The target is the B3 domain-containing protein At2g33720-like from Rosoideae, the rose subfamily, and the sequence used here may represent only one domain of it.

Target sequence: MAETLLFPSLFASTREEQHLPCALNQAEHRGLDLGLSLGSIAYDPWIIKKKLTVSDLGELSRLLVPKSLTQKHVLRFMNKSLNERVHSSNGELVTVYDCDMKSKHELVFKYWPSSKSYVLQANWKKEFVNVRKLKEGDQIGLYWDARRSIFVFSLLKRAD

Starting design, a helical minibinder of 63 residues: QNYTLEQLKSIFAEYIKKNSVDETLKLYSDIKEAIAGKKSDKFMEEFKQFVLKIVTEKEREEQ

The two are predicted to dock like this:
């Protein structure tokens, strides 16, 4: 079901959420079908959370995304054709929105059979790791916005 | 400007010869946003698939 527009008054019941980065927008998009907006202040949209490993920071320039979370929270919302392309050798170009920086990035989303994992790759290192100064243990959040057909990214917590 | 699909393909094929994958994807992002709503879904999908193809080919060559 379609989600409703926010700016910023849509979820006016909790104005602070309307002006917060990505959590507010996500809560509004979900409120129509389950009354989820009622509890949206405590709502955590970062369904996929990952503490970055050394390999996520390396020269392969890819973020490895947990298979089960990807299947449950991303692939379920993709049509058959898109799903097939994600599993093909070339993968699919997807937009990843860095909601902290308010910037759009194009990455390649694909399945890596050898590791039985999904990845976001191409300019991951240059545009996220280097720009955001990401390091081992930093926790990032990621979710798929099915309405816009984009990933949304946030740096949730720096490592100690 | 009102580019045809073949014009966009030509622009990107030449651009990637002299520029990085990262720069090519930034150009794609900018152009996609600029022409959003002005081209059919089929046009946009074919444009995306072409850019993915040339980026993938460049990355293989630079391995």
């Amino acid at each position: 079901m379609a989600e409703t527009l926010l700016f910023p008054s849509l979820f006016a019941s909790t104005r602070e959420e309307q002006h917060l980065p990505c959590a507010l927008n996500q809560a509004e998009h979900r409120g129509l079908d389950l009354g989820l907006s009622l509890g949206s202040i405590a709502y955590d949209p970062w369904i996929i959370k990952k503490k970055l490993t050394v390999s996520d920071l390396g020269e392969l320039s890819r973020l490895l995304v947990p298979k089960s979370l990807t299947q449950k929270h991303v692939l379920r919302f993709m049509n058959k054709s898109l799903n097939e392309r994600v599993h093909s050798s070339n993968g699919e170009l997807v937009t990843v929105y860095d909601c902290d920086m308010k910037s759009k990035h194009e990455l390649v989303f694909k399945y890596w059979p050898s590791s039985k994992s999904y990845v976001l790759q191409a300019n991951w290192k240059k545009e996220f790791v280097n720009v955001r100064k990401l390091k081992e243990g930093d926790q990032i959040g990621l979710y798929w916005d099915a309405r816009r057909s984009i990933f949304v990214f946030s740096l949730l917590k720096r490592a100690d | 400007q009102n580019y045809t699909l073949e014009q966009l393909k030509s622009i990107f094929a030449e651009y990637i010869k002299k520029n990085s994958v990262d720069e090519t994807l930034k150009l794609y992002s900018d152009i996609k946003e600029a022409i959003a709503g002005k081209k059919s879904d089929k046009f946009m999908e074919e444009f995306k698939q072409f850019v993915l193809k040339i980026v993938t080919e460049k990355e293989r060559e630079e391995q």

The starting site spans several target strands and the loops and helices beside them. Binder residues L25 and Y28 of helix 2, with K48, V51 and L52 of helix 3, gather around target L93. Charged target residues surround this hydrophobic patch: R85 and E92 face helix 3, while E106, K126 and E127 face helix 2. All structures and binding effects described here come from computation rather than measurement. Each trial mutates the best binder so far, called the reference, and is compared with it.

## Trial 1: K26E+L52K+E59Q

The takeaway for K26E+L52K+E59Q is that predicted binding deteriorates sharply. In the reference, K26 forms a salt bridge with target E127, L52 rests against target N90, E92, L93 and V108, and E59 only grazes target Q121 and A122. The variant cannot be placed reliably on the target. Reversing the charge beside E127 and bringing a charge up to L93 are both plausible costs, but they cannot be separated here. The starting design remains the reference.

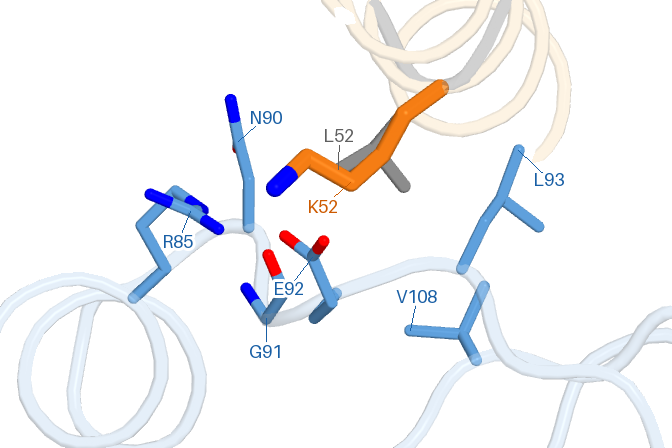
L52K laid onto the earlier pose near target E92, L93 and V108, with the old side chain in gray, the new one in orange and target residues in blue. Here and below, any dashes link polar atoms that lie close in one sampled model; a bond that most other predictions lack is treated as absent in the text.

## Trial 2: E59M

The predicted interface with E59M is far better than that of the reference. Where the helix 3 glutamate hardly reaches target Q121 and A122, methionine settles against both, and binder T56 gains a hydrogen bond to target N90. A flexible, nonpolar chain probably covers this surface without the cost of stripping water from a carboxylate. E59M is carried forward.

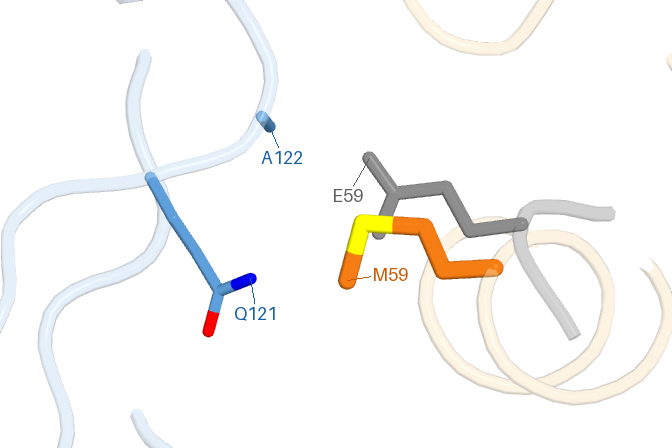
E59M beside target Q121 and A122.

## Trial 3: D22K

D22K, in helix 2, is predicted to disfavor binding. Aspartate lies against target N123 and K126 and forms a salt bridge with the latter. Lysine keeps both neighbors but loses the bridge, and setting one positive charge beside another may explain the decline. The mutation is dropped.

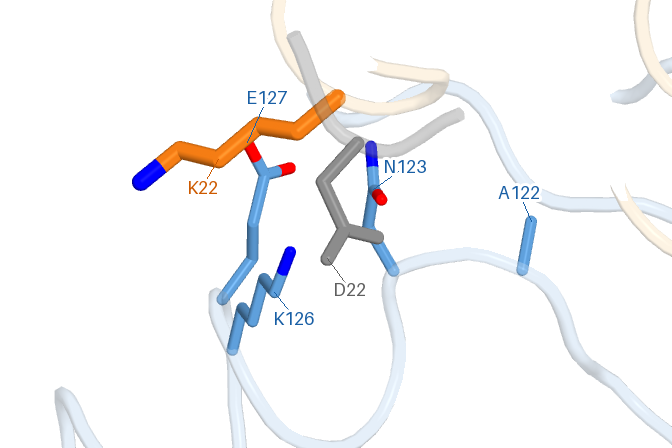
D22K near target N123, K126 and E127.

## Trial 4: K48R

For K48R, expected binding falls steeply. Lysine in helix 3 bridges to target E92 and leans on L93, close to the like charge of target R85. Arginine retains all of this and adds packing against E92, so the contacts do not explain the loss. The bulkier guanidinium group may fit poorly near R85. K48 stays.

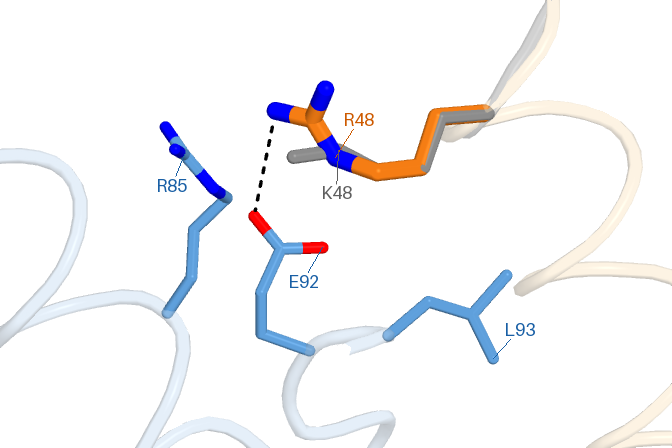
K48R among target R85, E92 and L93, with the old binder laid onto the new pose.

## Trial 5: L25Y+K32S+K48Y

With L25Y+K32S+K48Y, the modelled interface is far worse than the reference's. In the reference, L25 contacts target L93 and N123, K32 has a hydrogen bond to target T95 and a salt bridge to E106, and K48 pairs with target E92. No dependable pose emerges for the variant. It gives up both lysine charges and puts aromatic rings at two positions flanking L93, any of which could be responsible. None of the mutations is kept.

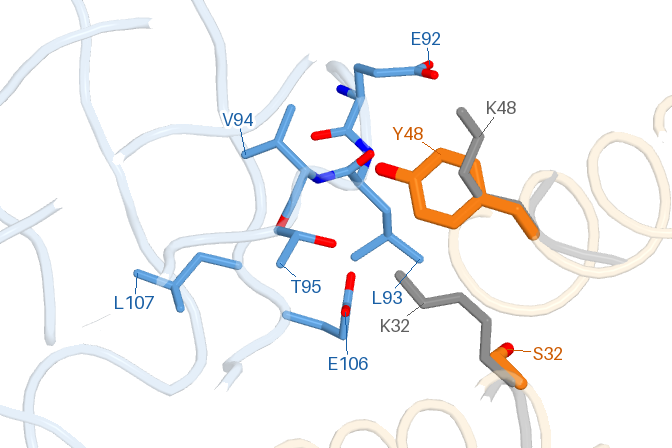
K48Y and K32S laid onto the earlier pose, near target E92, L93, T95 and E106.

## Trial 6: D22S

D22S is predicted to favor binding. Serine gives up the salt bridge with target K126 and only brushes N123, K126 and E127, so no added contact accounts for the gain. With opposite target charges side by side, a small neutral residue may be easier to accommodate than either aspartate or lysine. The lost bridge alone is thus an unlikely explanation for trial 3. D22S joins the reference.

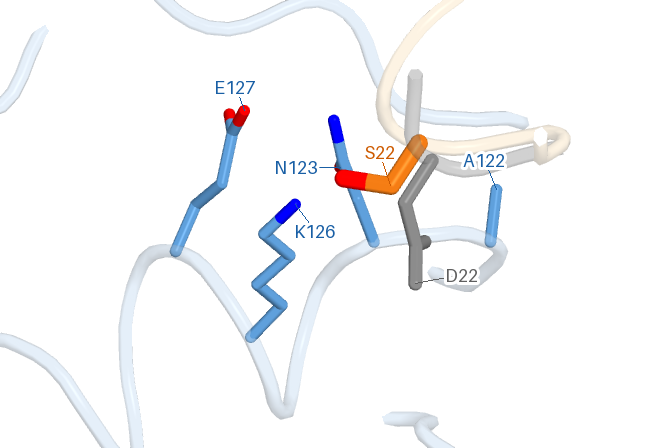
D22S beside target N123, K126 and E127.

## Trial 7: E45I

The upshot of E45I is that computed binding holds steady. The helix 3 glutamate bridges to target R85 but also lies near the like charge of target E92; isoleucine makes only glancing contact with R85. An attraction and a repulsion disappear together and may cancel. Elsewhere, binder S22 gains a hydrogen bond to target E127, while T56 loses its bond to target N90. E45 is retained.

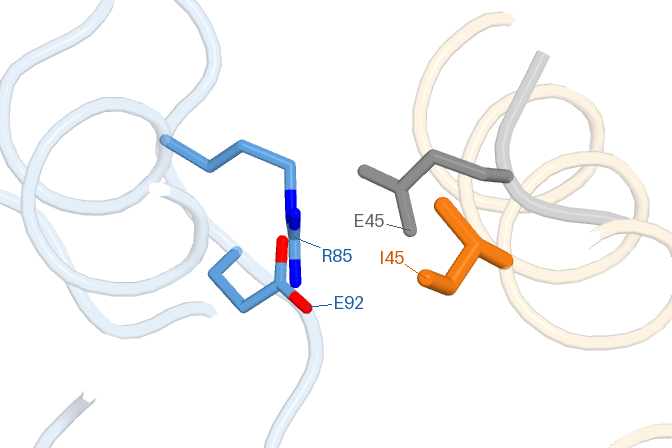
E45I near target R85 and E92.

## Trial 8: L25D+S29Y+K48N

The interface predicted for L25D+S29Y+K48N falls far below that of the reference. Beforehand, L25 packs against target L93 and E106, S29 skims target K104 and E106, and K48 bridges to target E92. The variant has no trustworthy placement. Aspartate would bring a negative charge close to E106, tyrosine could crowd its neighbors, and asparagine cannot form the E92 salt bridge. Their shares of the loss are unknown, and the reference stands.

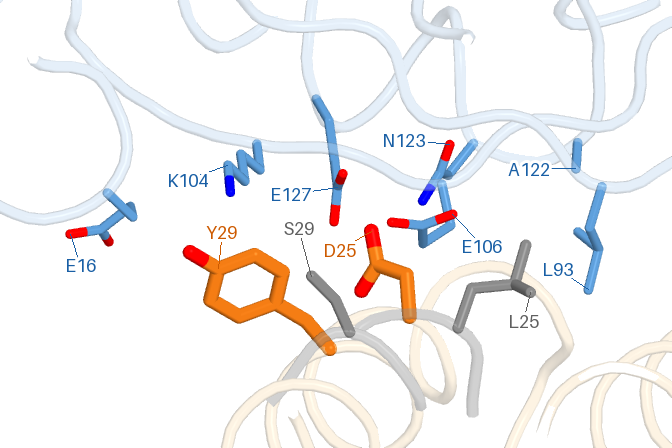
L25D and S29Y laid onto the earlier pose, near target L93, K104, E106 and N123.

## Trial 9: L25R

L25R strongly disfavors binding in the prediction. Leucine fits against target L93 and E106, and with arginine the complex can no longer be modelled with confidence, although arginine could in principle pair with E106. This single mutation suggests that the position needs a compact hydrophobic side chain. The tyrosine and aspartate variants agree, though each carries other changes. L25 stays.

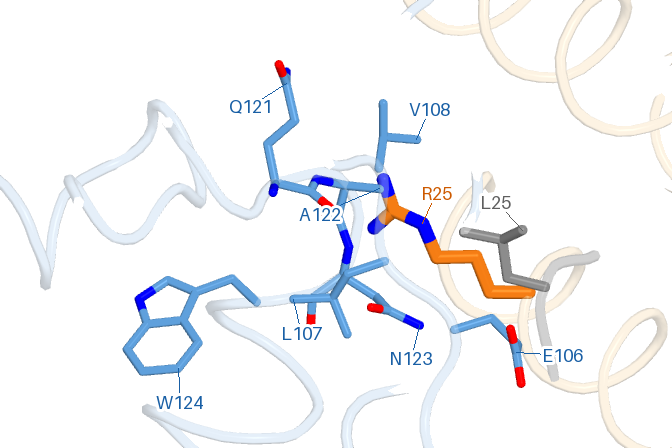
L25R laid onto the earlier pose, near target E106, V108, A122 and N123.

## Trial 10: L52P

For L52P, predicted binding weakens greatly. Leucine contacts target N90, E92, L93 and V108, whereas the proline variant finds no convincing pose. Proline lacks the backbone amide hydrogen that a helix needs, so it probably distorts helix 3 as well as removing the leucine contacts. The mutation is discarded.

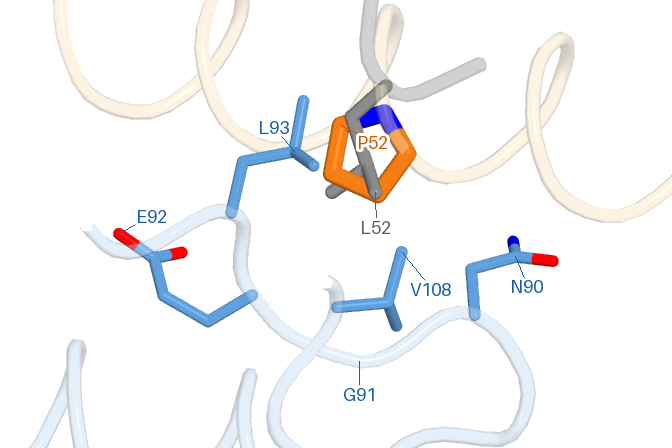
L52P near target N90, E92, L93 and V108.

## Trial 11: L52N

The modelled interface with L52N is about equal to that of the reference. Asparagine loses the packing against target N90, E92 and V108, but still touches L93 and forms a hydrogen bond to the backbone of target G91. Binder R60 also gains one to the backbone of target S89. These bonds may offset the lost packing, which suggests that proline's problem is more than the absence of leucine. The reference keeps L52.

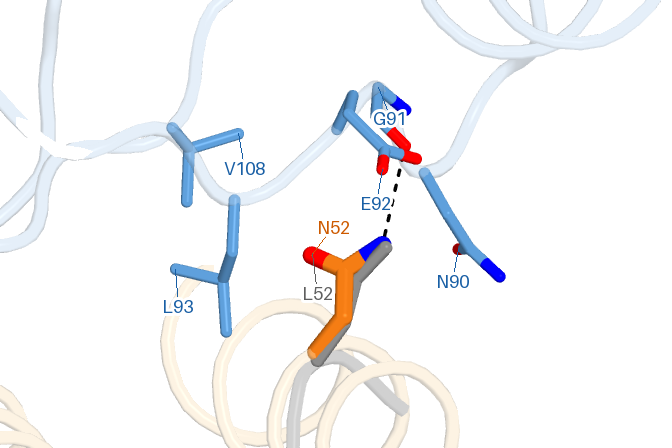
L52N beside target G91, E92 and L93.

## Trial 12: D30K

D30K is expected to favor binding. Aspartate at this helix 2 position has no stable contact, whereas lysine forms a salt bridge with target E3 and lies against E3 and F11 in the target's N-terminal region. Helix 1 gains contacts too, with binder L8 meeting target F7 and binder Y15 meeting target A2 and L6. The reversed charge appears to help this largely hydrophobic target segment settle onto the binder. D30K is carried forward.

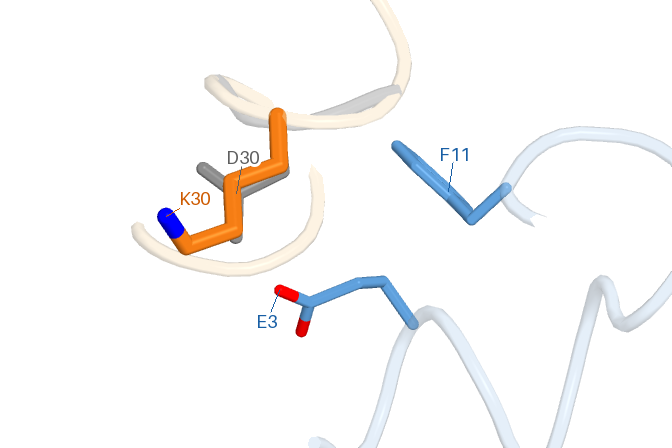
D30K with target E3 and F11, the old binder laid onto the new pose.

## Trial 13: K26R+E33D+L52A

The takeaway for K26R+E33D+L52A is that predicted binding improves. R26 makes only light contact with target E127, where lysine has a salt bridge. D33 preserves the bridge to target K104, and A52 keeps only L93 among leucine's target partners.

Binder S22 gains a hydrogen bond to target N123, and L25 and K48 gain packing against target N123 and E92, respectively. Meanwhile, hydrogen bonds from binder Q49 to target E92 and from T56 and R60 to target N90 disappear. Alanine may let the helices seat differently, but no mutation can be credited individually. All three enter the reference.

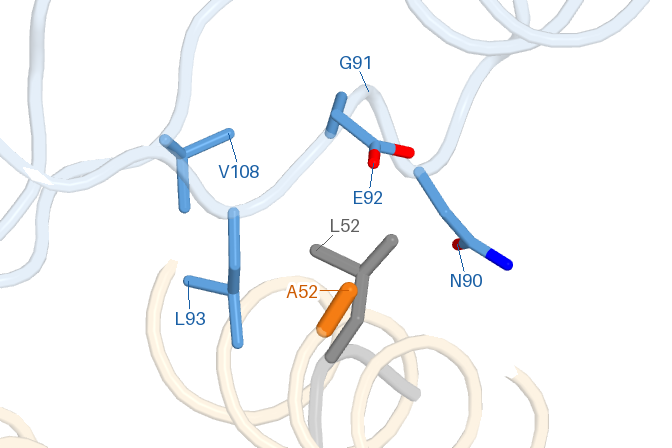
L52A near target N90, E92, L93 and V108.

## Trial 14: S22D+R26K+I31V

With S22D+R26K+I31V, the computed interface roughly matches the reference. D22 touches target N123 and K126 but lacks serine's hydrogen bonds to N123 and E127. K26 recovers the salt bridge with target E127 while approaching the like charge of K126. V31 keeps target F7 and F11 but loses L10, and binder I11 and F12 gain contacts with target L6 and F7, respectively. Gains may balance losses, so serine's advantage at position 22 could be masked or depend on its surroundings. The reference is unchanged.

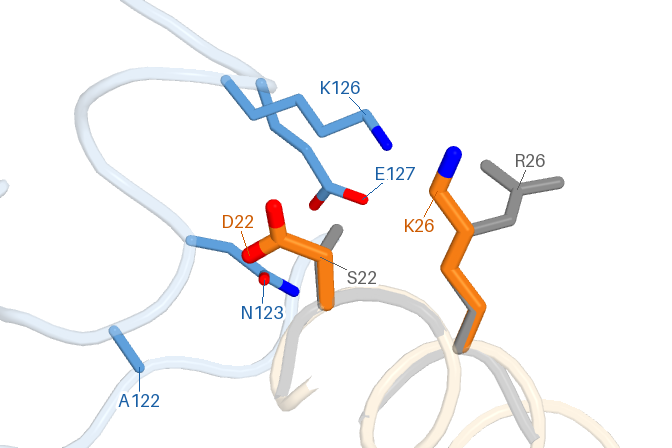
S22D and R26K near target N123, K126 and E127.

## Trial 15: V21L

V21L has an essentially neutral influence on predicted binding. Valine in helix 2 touches target A122, whereas leucine has no lasting target contact. Binder S22 loses its hydrogen bond to target N123, and binder Q1 gains packing against target S9. The A122 contact seems to contribute little, and V21 is retained.

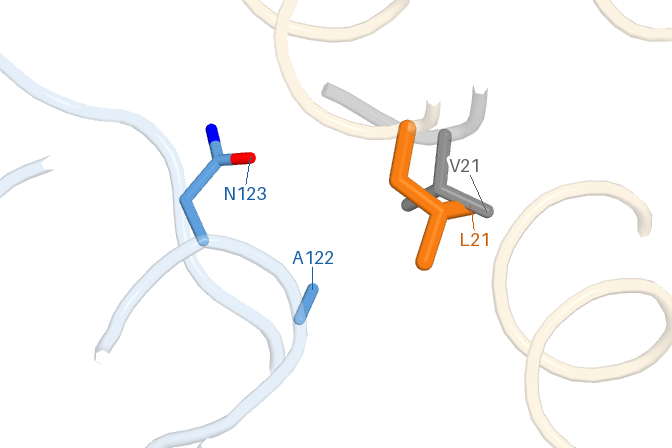
V21L near target A122 and N123.

## Trial 16: S22T+L27K+T56H

For S22T+L27K+T56H, expected binding stays about level, although the pose shifts. T22 lies against target N123 and K126 without serine's hydrogen bonds, and K27 gives up leucine's packing against target E3 and F7. H56 moves the backbone hydrogen bond from target N90 to S89 and touches both. Binder Q1 loses its bond to target S9, and Y3 its contacts with target F7 and L10. The contacts do not readily explain why these losses cost so little. None of the mutations is adopted.

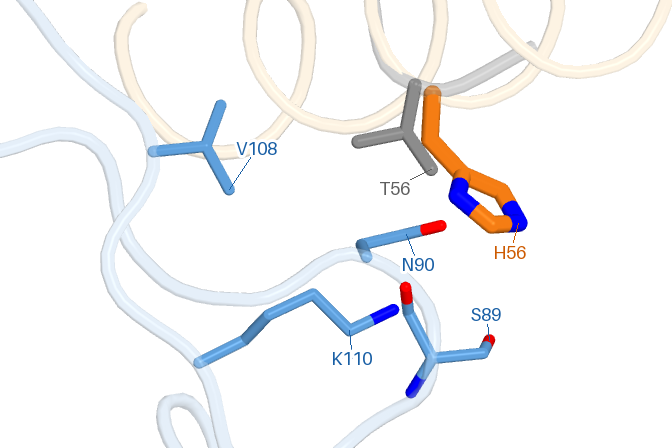
T56H beside target S89 and N90.

## Trial 17: L27W+D33Q+A52S

The predicted interface for L27W+D33Q+A52S is far poorer than that of the reference. W27 loses leucine's contacts with target E3 and F7, and Q33 loses the salt bridge to target K104. S52 keeps target L93 and adds hydrogen bonds to the backbone of N90 and G91. Binder L8, Y15 and K30 also lose packing against target F7, A2 and E3, respectively. Tryptophan may displace the target's N-terminal segment, but its effect cannot be separated from the other two changes. The variant is set aside.

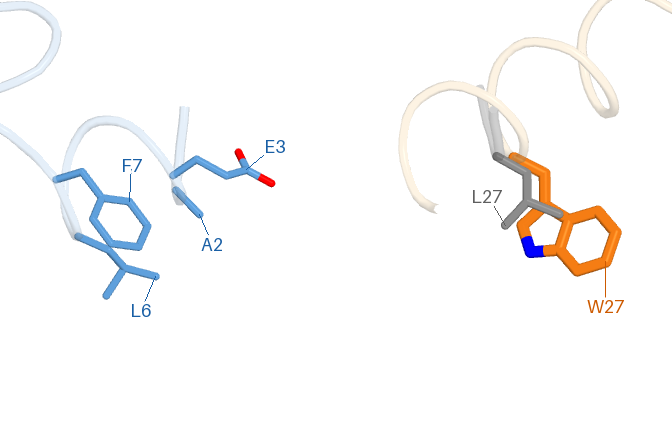
L27W near target E3, L6 and F7.

## The final design and the target's preferences

The best design overall is that of trial 13. It carries D22S+K26R+D30K+E33D+L52A+E59M and is predicted to bind far better than the starting design, with a confidently modelled interface.

Final design: QNYTLEQLKSIFAEYIKKNSVSETLRLYSKIKDAIAGKKSDKFMEEFKQFVAKIVTEKMREEQ

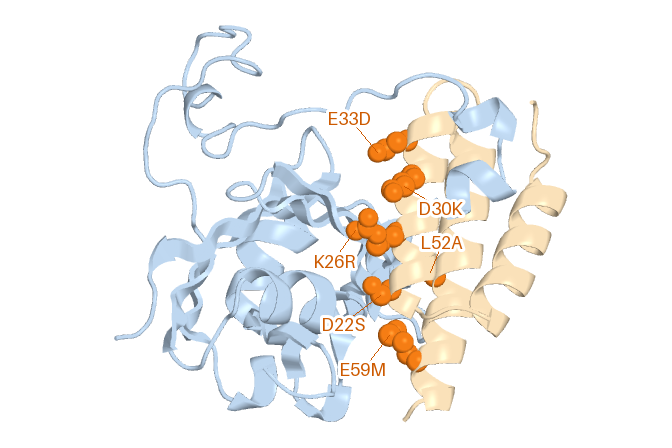
The whole final complex, with the target in pale blue, the binder in pale orange and side chains that differ from the start as orange spheres.

The predictions favor a binder that covers two hydrophobic areas. Target L93 is enclosed by binder L25, Y28, V51 and A52, with the clearest evidence for leucine at 25. Position 52 is more permissive, accepting leucine, asparagine or, alongside other mutations, alanine. Target L6, F7, L10 and F11 meet the nonpolar side chains of helix 1 and of binder L27, I31, A34 and I35.

Around these areas, the predictions favor methionine at binder position 59 against target V108, Q121 and A122, lysine at 30 opposite target E3, and a small neutral residue such as serine at 22. Lysine at 48 is preferred to arginine beside target E92. The salt bridges from binder K32 to target E106 and from an acidic residue at 33 to target K104 look worth keeping, though neither is tested alone, while positions 21 and 45 tolerate the substitutions tried.

The changes to avoid, by these predictions, are arginine at 25 or 48, lysine at 22 and proline at 52. Aspartate or tyrosine at 25, lysine at 52 and tryptophan at 27 are also suspect, although they appear only in combination with other mutations.